Substitutions in a minibinder against RNA polymerase subunit omega

The starting design is a helical minibinder of 90 residues that lays its third and fourth helices across the omega subunit of DNA-directed RNA polymerase from Bacillota. All structures and binding effects here are computed, not measured.

Target sequence: MLYPSTNELMTKVDSRYTLVVAVAKRARQLIDGNEPKVKAPSLKPVSIATHEIVEDVVTYTPAVEEKDRKVNE

Starting design: SLERRKIAKNKRKLERILSKSPDSFLKVLKRLAKKAEGDTKLMINLAIGAFENIERKGGPDAKEMKLTIAEAVAIIVAGADDDVAEVLDQ

Structure prediction before any mutation:
């Protein structure tokens, strides 16, 4: 069984396009020297990035939407 | 760094292939996926599906999204084994 699977990754993002772009951006950060946030079975940046997304450690609530959370008043 | 230079080379090659035709770009992505393993292969297969969806739907952002896929694949390939990137030279 391959982990994370496509199905598991797609629960974290809204499209294949978004997933590919998110993984690539995170992989670029890891290439640039940012510290991994999970233990992954591989040191390859793509593998670390996919595991980070499935573990939900790099995609927190966007600051703008969190800040603009409207209370219905 | 050496990996940043690999990304730039891969991006240039992929963008040139994309500029020739969408079919040429898809053929290259499929060859990359065939050579790749693990999470790299998974991401390239997802990139293929995303590209095909953009081609089918079109729209005002299609060109930018295709270029973004090319850059994403360039980064993904730069972090893979060297034999994967060699596909871009064929």
């Amino acid at each position: 069984m391959l982990y994370p699977s496509t199905n598991e990754l797609m629960t974290k993002v809204d499209s294949r396009y978004t997933l590919v772009v998110a993984v690539a951006k995170r992989a670029r950060q890891l290439i640039d020297g940012n510290e991994p946030k999970v233990k992954a079975p591989s040191l390859k940046p793509v593998s670390i990035a996919t595991h980070e997304i499935v573990e939900d450690v790099v995609t927190y609530t966007p600051a703008v939407e969190e800040k603009d959370r409207k209370v219905n008043e | 760094s050496l990996e940043r230079r690999k990304i730039a080379k891969n991006k240039r090659k992929l963008e040139r292939i994309l500029s020739k035709s969408p079919d040429s770009f898809l053929k290259v992505l499929k060859r990359l996926a065939k050579k790749a393993e693990g999470d790299t292969k998974l991401m390239i297969n997802l990139a293929i599906g995303a590209f095909e969806n953009i081609e089918r739907k079109g729209g005002p952002d299609a060109k930018e999204m295709k270029l973004t896929i090319a850059e994403a694949v360039a980064i993904i390939v730069a972090g893979a084994d060297d034999d994967v990137a060699e596909v871009l030279d064929q």

Binder helices 3 and 4 cover a largely hydrophobic surface that includes target Y17, L19, V20, V23, A24 and V46, while helix 1 reaches target R28, I31 and D32. Each step modifies the reference, meaning the best design so far. Residues belong to the binder unless marked as the target's.

Step 1, M43E + D81E, leaves predicted binding about the same. Like the methionine, E43 lies against target V23, and it adds a hydrogen bond to target T50. E81 preserves the salt bridge to target K44, while A47 loses contact with target V20. The starting design remains the reference.

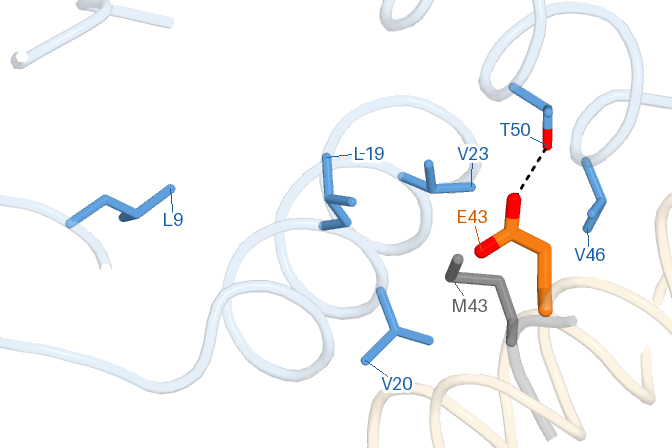
M43E beside target L19, V23 and T50, with the old side chain gray, the new one orange and target residues blue. The close-ups each come from a single predicted structure, whose polar contacts are dashed; some don't hold up in repeat predictions, and the text doesn't count them.

Step 2 tries E3V + A50E, with little change in predicted binding. V3 takes over the contact with target I31. E50 stays against target Y17 and turns simple packing on target R16 into a salt bridge, but I54 loses target Y17. Neither substitution is kept.

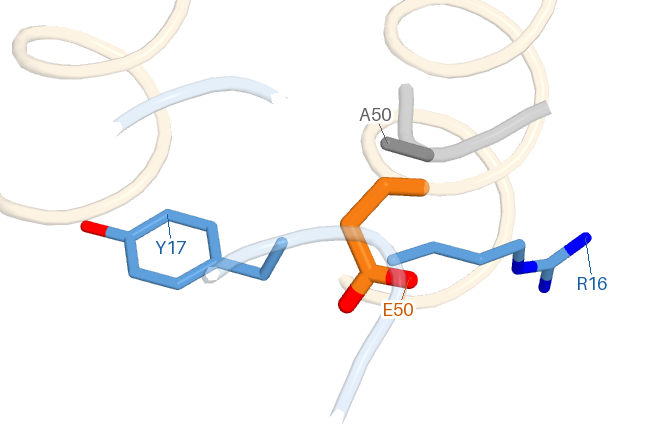
A50E with target R16 and Y17.

In step 3, R4H + A47D + A72K, predicted binding is weaker. The binder shifts, and H4 reduces a salt bridge with target D32 to a hydrogen bond. D47 only grazes target V20, where alanine packed, and K72 presses onto target V20, V23 and A24. Burying charges on this nonpolar patch is plausibly costly.

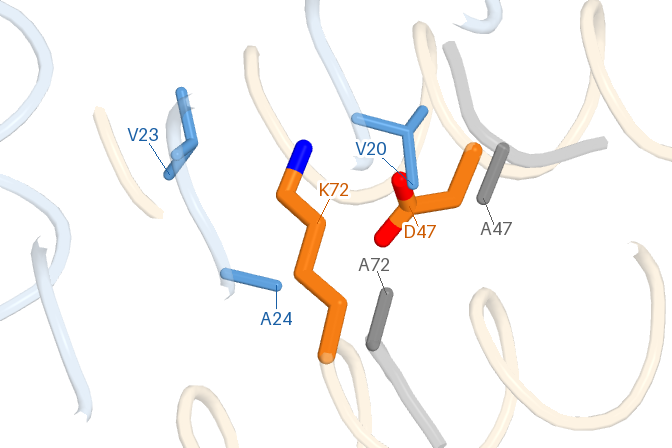
A72K and A47D with target V20, V23 and A24.

Step 4, I75V + I76V, weakens predicted binding. Each side chain loses a carbon. V76 still meets target V46, but V75 keeps only target A24, giving up target A27 and R28. The lost reach at 75 is the likelier cause, though it is not tested alone.

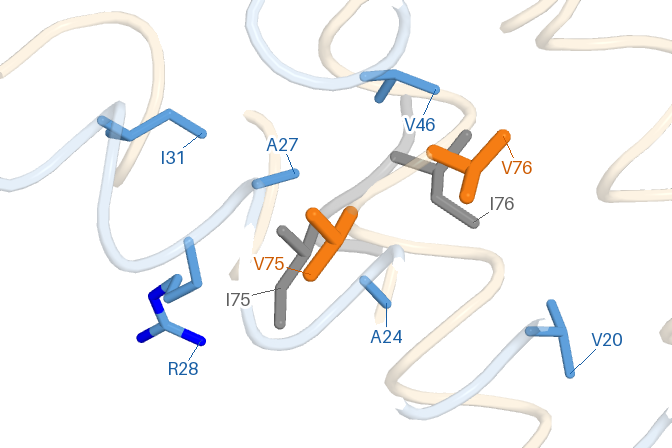
I75V and I76V among target A24, A27, R28 and V46.

With I7E + M43R in step 5, predicted binding is far weaker. In the reference, I7 rests on target R28 and M43 on target V23, but the variant cannot be placed reliably, so its contacts are unknown. Arginine may fit poorly at 43, although the tolerated glutamate in step 1 shows that a charge there need not be harmful.

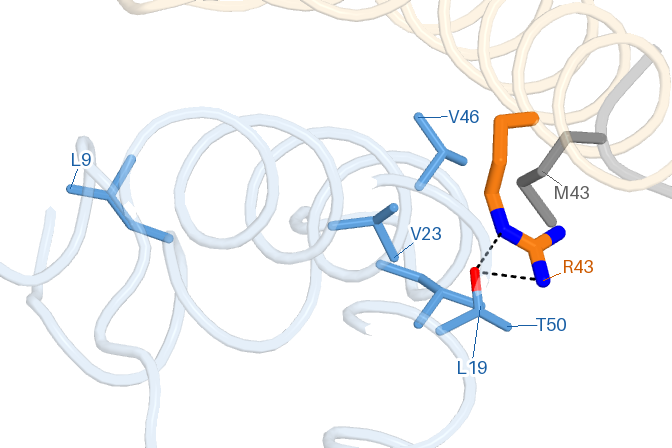
M43R with target L19, V23, V46 and T50.

Step 6 makes G59S + M65Q, and predicted binding holds roughly level. Loop position 59 has no lasting contact with the target in either form. Glutamine lies against target Y17 as methionine does, perhaps because the two are similar in length. The reference stands.

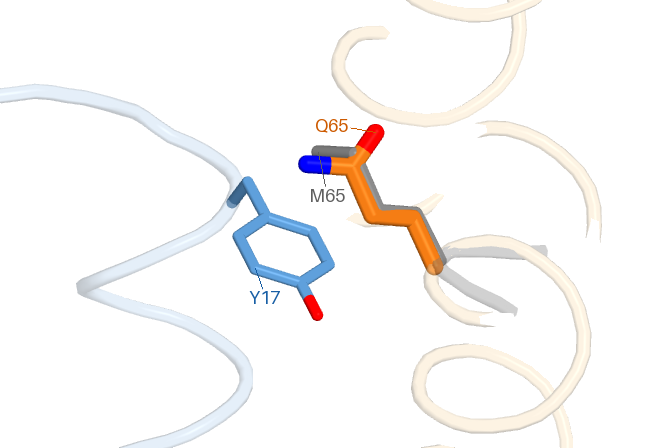
M65Q next to target Y17.

Step 7, L46A + E64R + A72S, gives stronger predicted binding. A46 only brushes target R16 and L19, which leucine packed against, and M43 now reaches target L19. R64 comes just within reach of target V64, and S72, like alanine, skims target V20 and A24. Less bulk at 46 may let helix 3 settle, but the contacts single out no cause. This variant becomes the reference.

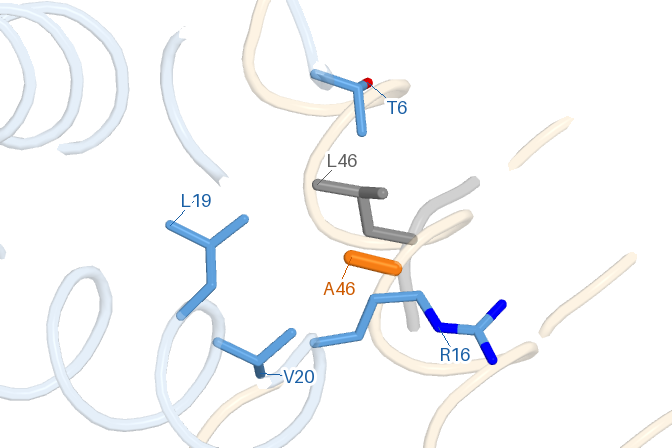
L46A with target R16, L19 and V20.

Step 8 introduces M43L + A47R, and predicted binding becomes much weaker. The reference has M43 against target L19, V23 and T50, and A47 against target V20; the variant yields no dependable arrangement. A long, charged arginine in alanine's space is a reasonable suspect, though branching at 43 could also matter.

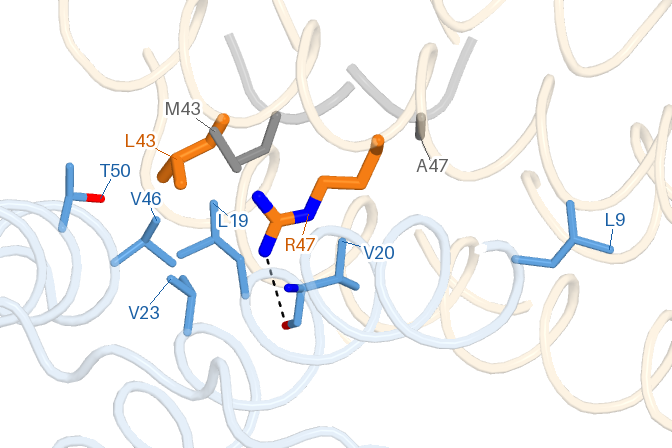
M43L and A47R near target L19, V20, V23 and T50.

For M65F + S72Y, step 9, predicted binding comes out weaker. F65 maintains the contact with target Y17. Where serine hardly reached the surface, Y72 packs against target V21, A24 and K25, while I75 loses target A27. The tyrosine may prop helix 4 away from its seat despite the added contacts.

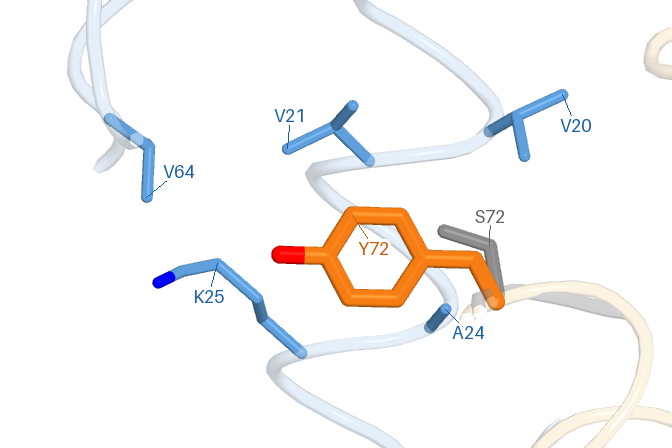
S72Y with target V21, A24 and K25.

Step 10, S19G + M65Q, makes no appreciable difference to predicted binding. Neither residue at 19 engages the target steadily, and glutamine again stands in for methionine on target Y17. The pair is not carried forward.

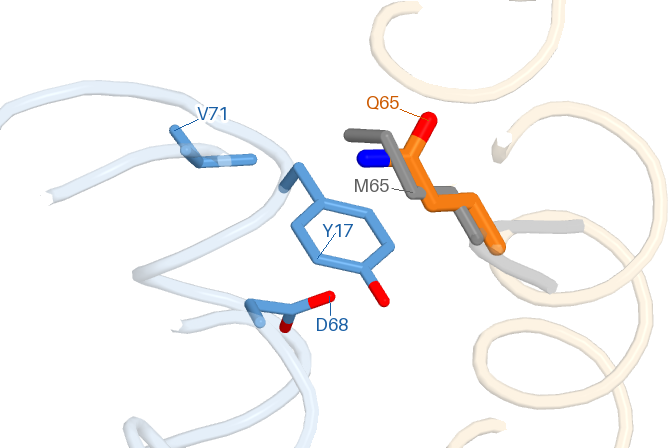
M65Q with target Y17, D68 and V71.

In step 11, D39E + M65F strengthens predicted binding. The longer E39 keeps the hydrogen bond to target S47 and the packing on target S47 and T50, drops the hydrogen bond to target T50, and extends to target V46. F65 sets an aromatic ring against target Y17. Either could supply the gain, and the presence of F65 here points to Y72 as the trouble in step 9. Both substitutions join the reference.

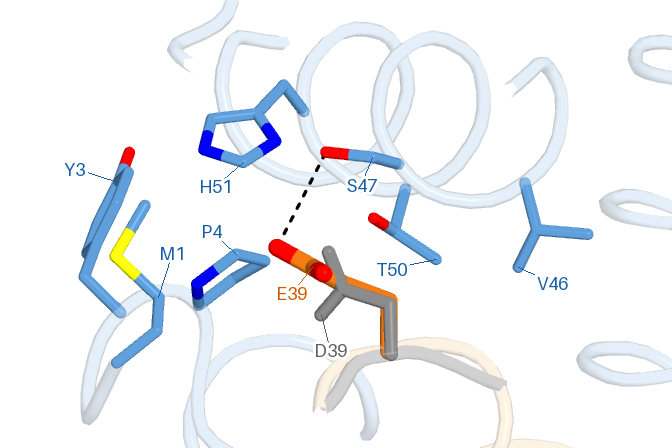
D39E beside target V46, S47, T50 and H51.

After R4Q + S72N in step 12, predicted binding is essentially unchanged. Q4 exchanges the salt bridge with target D32 for hydrogen bonds to target R28 and D32, which may compensate. N72 sits more fully on target A24 than serine, while A47 loses target V20. The reference stays.

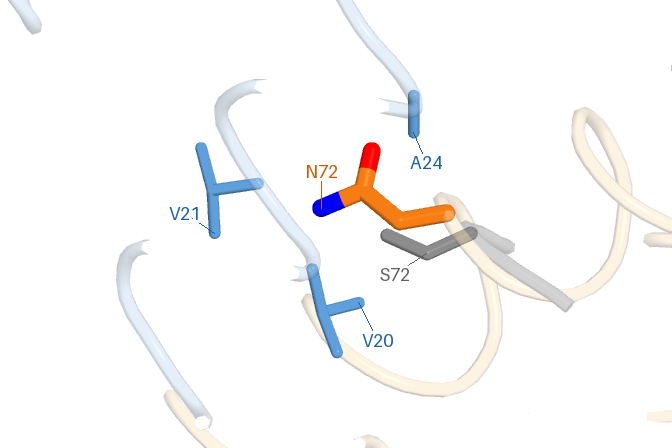
S72N with target V20, V21 and A24.

Step 13, A47L + I76T, produces far weaker predicted binding. L47 still touches target V20, but the binder shifts and M43 leaves target L19 and T50. T76 retains target V46 and loses target A24. Crowding at 47, a smaller polar group at 76, or both may unsettle the hydrophobic centre.

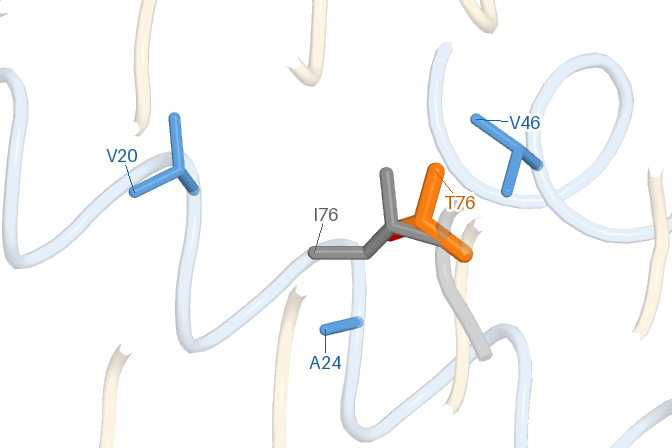
I76T with target V20, A24 and V46.

Step 14 brings E3L + A85V, and predicted binding is stronger. L3 replaces glutamate against target I31, a natural hydrophobic pairing, while position 85 has no stable target contact before or after. Valine at 3 brought no gain alongside A50E, so leucine's length may matter, or V85 may act indirectly. The reference takes both.

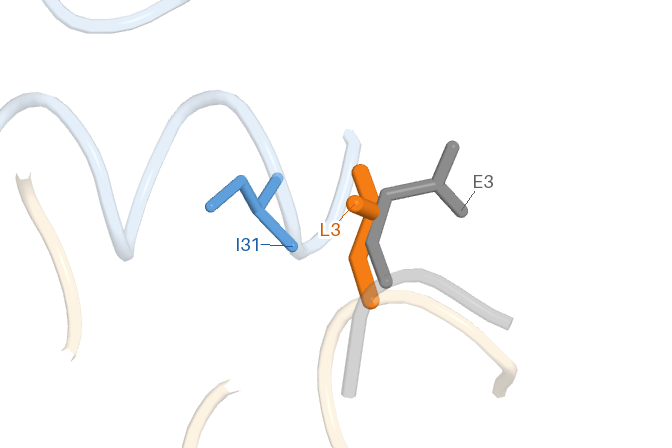
E3L next to target I31.

With step 15, I54E + F65P, predicted binding weakens. E54 gives up isoleucine's contact with target Y17. P65 keeps that tyrosine but loses target D68 and V71, which phenylalanine reached. Proline also lacks the backbone hydrogen that a helix uses for bonding, so it may distort helix 4.

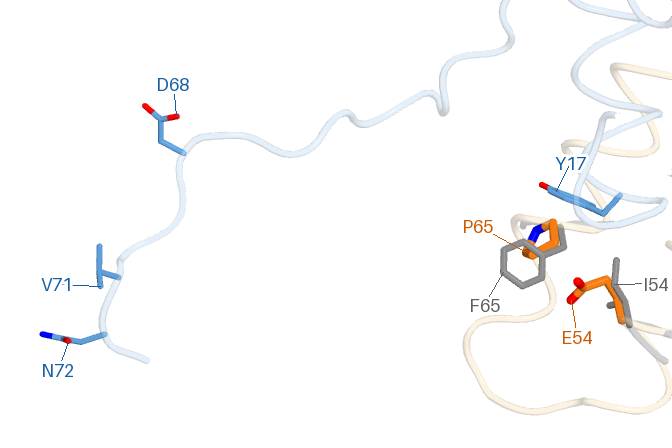
F65P and I54E with target Y17, D68 and V71.

Step 16 combines G38D + T40H + A46K, for weaker predicted binding. D38 loses glycine's faint touch on target M1, and H40 packs against target K44 and V46, where threonine made little contact. K46 stays on target R16, bringing positive charges together, while I75 loses target A27 and I76 loses target A24. Repulsion or added bulk could be responsible.

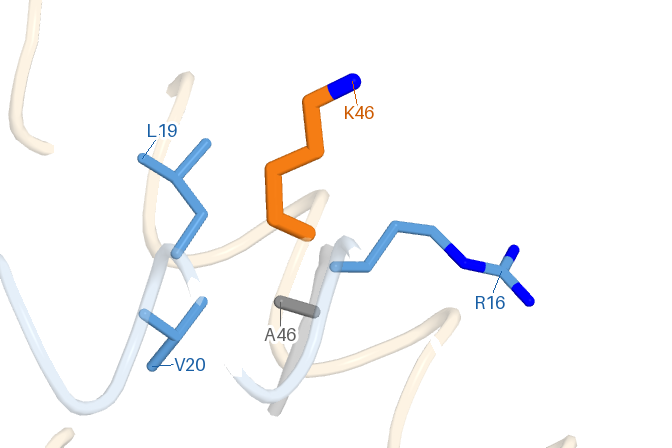
A46K with target R16, L19 and V20.

Step 17, I54Y + I69M, leaves predicted binding about where it was. M69 inherits the contact with target Y17, while Y54 and T68 lose theirs. The contact from 54 thus looks dispensable, suggesting that proline or the new charge mattered more in step 15. The reference is unchanged.

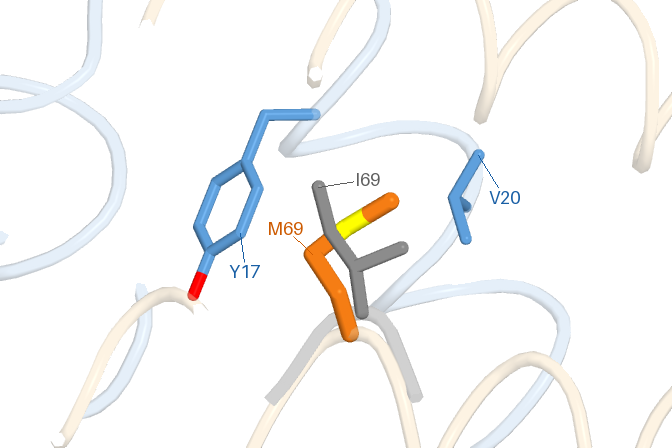
I69M with target Y17 and V20.

The best design overall is the reference from step 14, carrying E3L + D39E + L46A + E64R + M65F + A72S + A85V. Its predicted binding is far stronger than that of the start, and its interface is modelled with confidence. In it, R64 forms a salt bridge with target D68, although it also lies near the like-charged target K67.

Final design: SLLRRKIAKNKRKLERILSKSPDSFLKVLKRLAKKAEGETKLMINAAIGAFENIERKGGPDAKRFKLTIAESVAIIVAGADDDVVEVLDQ

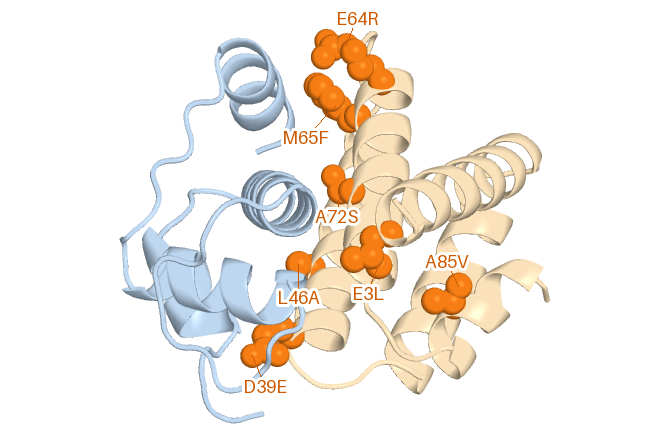
The whole final complex, with the target pale blue, the binder pale orange and side chains that differ from the start as orange spheres.

The predictions favor a closely fitted hydrophobic centre: M43 on target L19 and V23, I75 on target A24, A27 and R28, and I76 on target A24 and V46. Around target Y17 they accept several side chains, including phenylalanine at 65 and isoleucine or methionine at 69. At the edges they favor leucine at 3 against target I31, glutamate at 39 bonding to target S47, and arginine or glutamine at 4 facing target D32. Since substitutions always came in groups, these individual preferences are inferences.

Where the helices approach target R16, V20 and A24, the predictions favor small residues: alanine at 46 and 47, and alanine, serine or asparagine at 72. They argue against bulk or charge at those positions, shortening the isoleucines at 75 and 76, and proline at 65.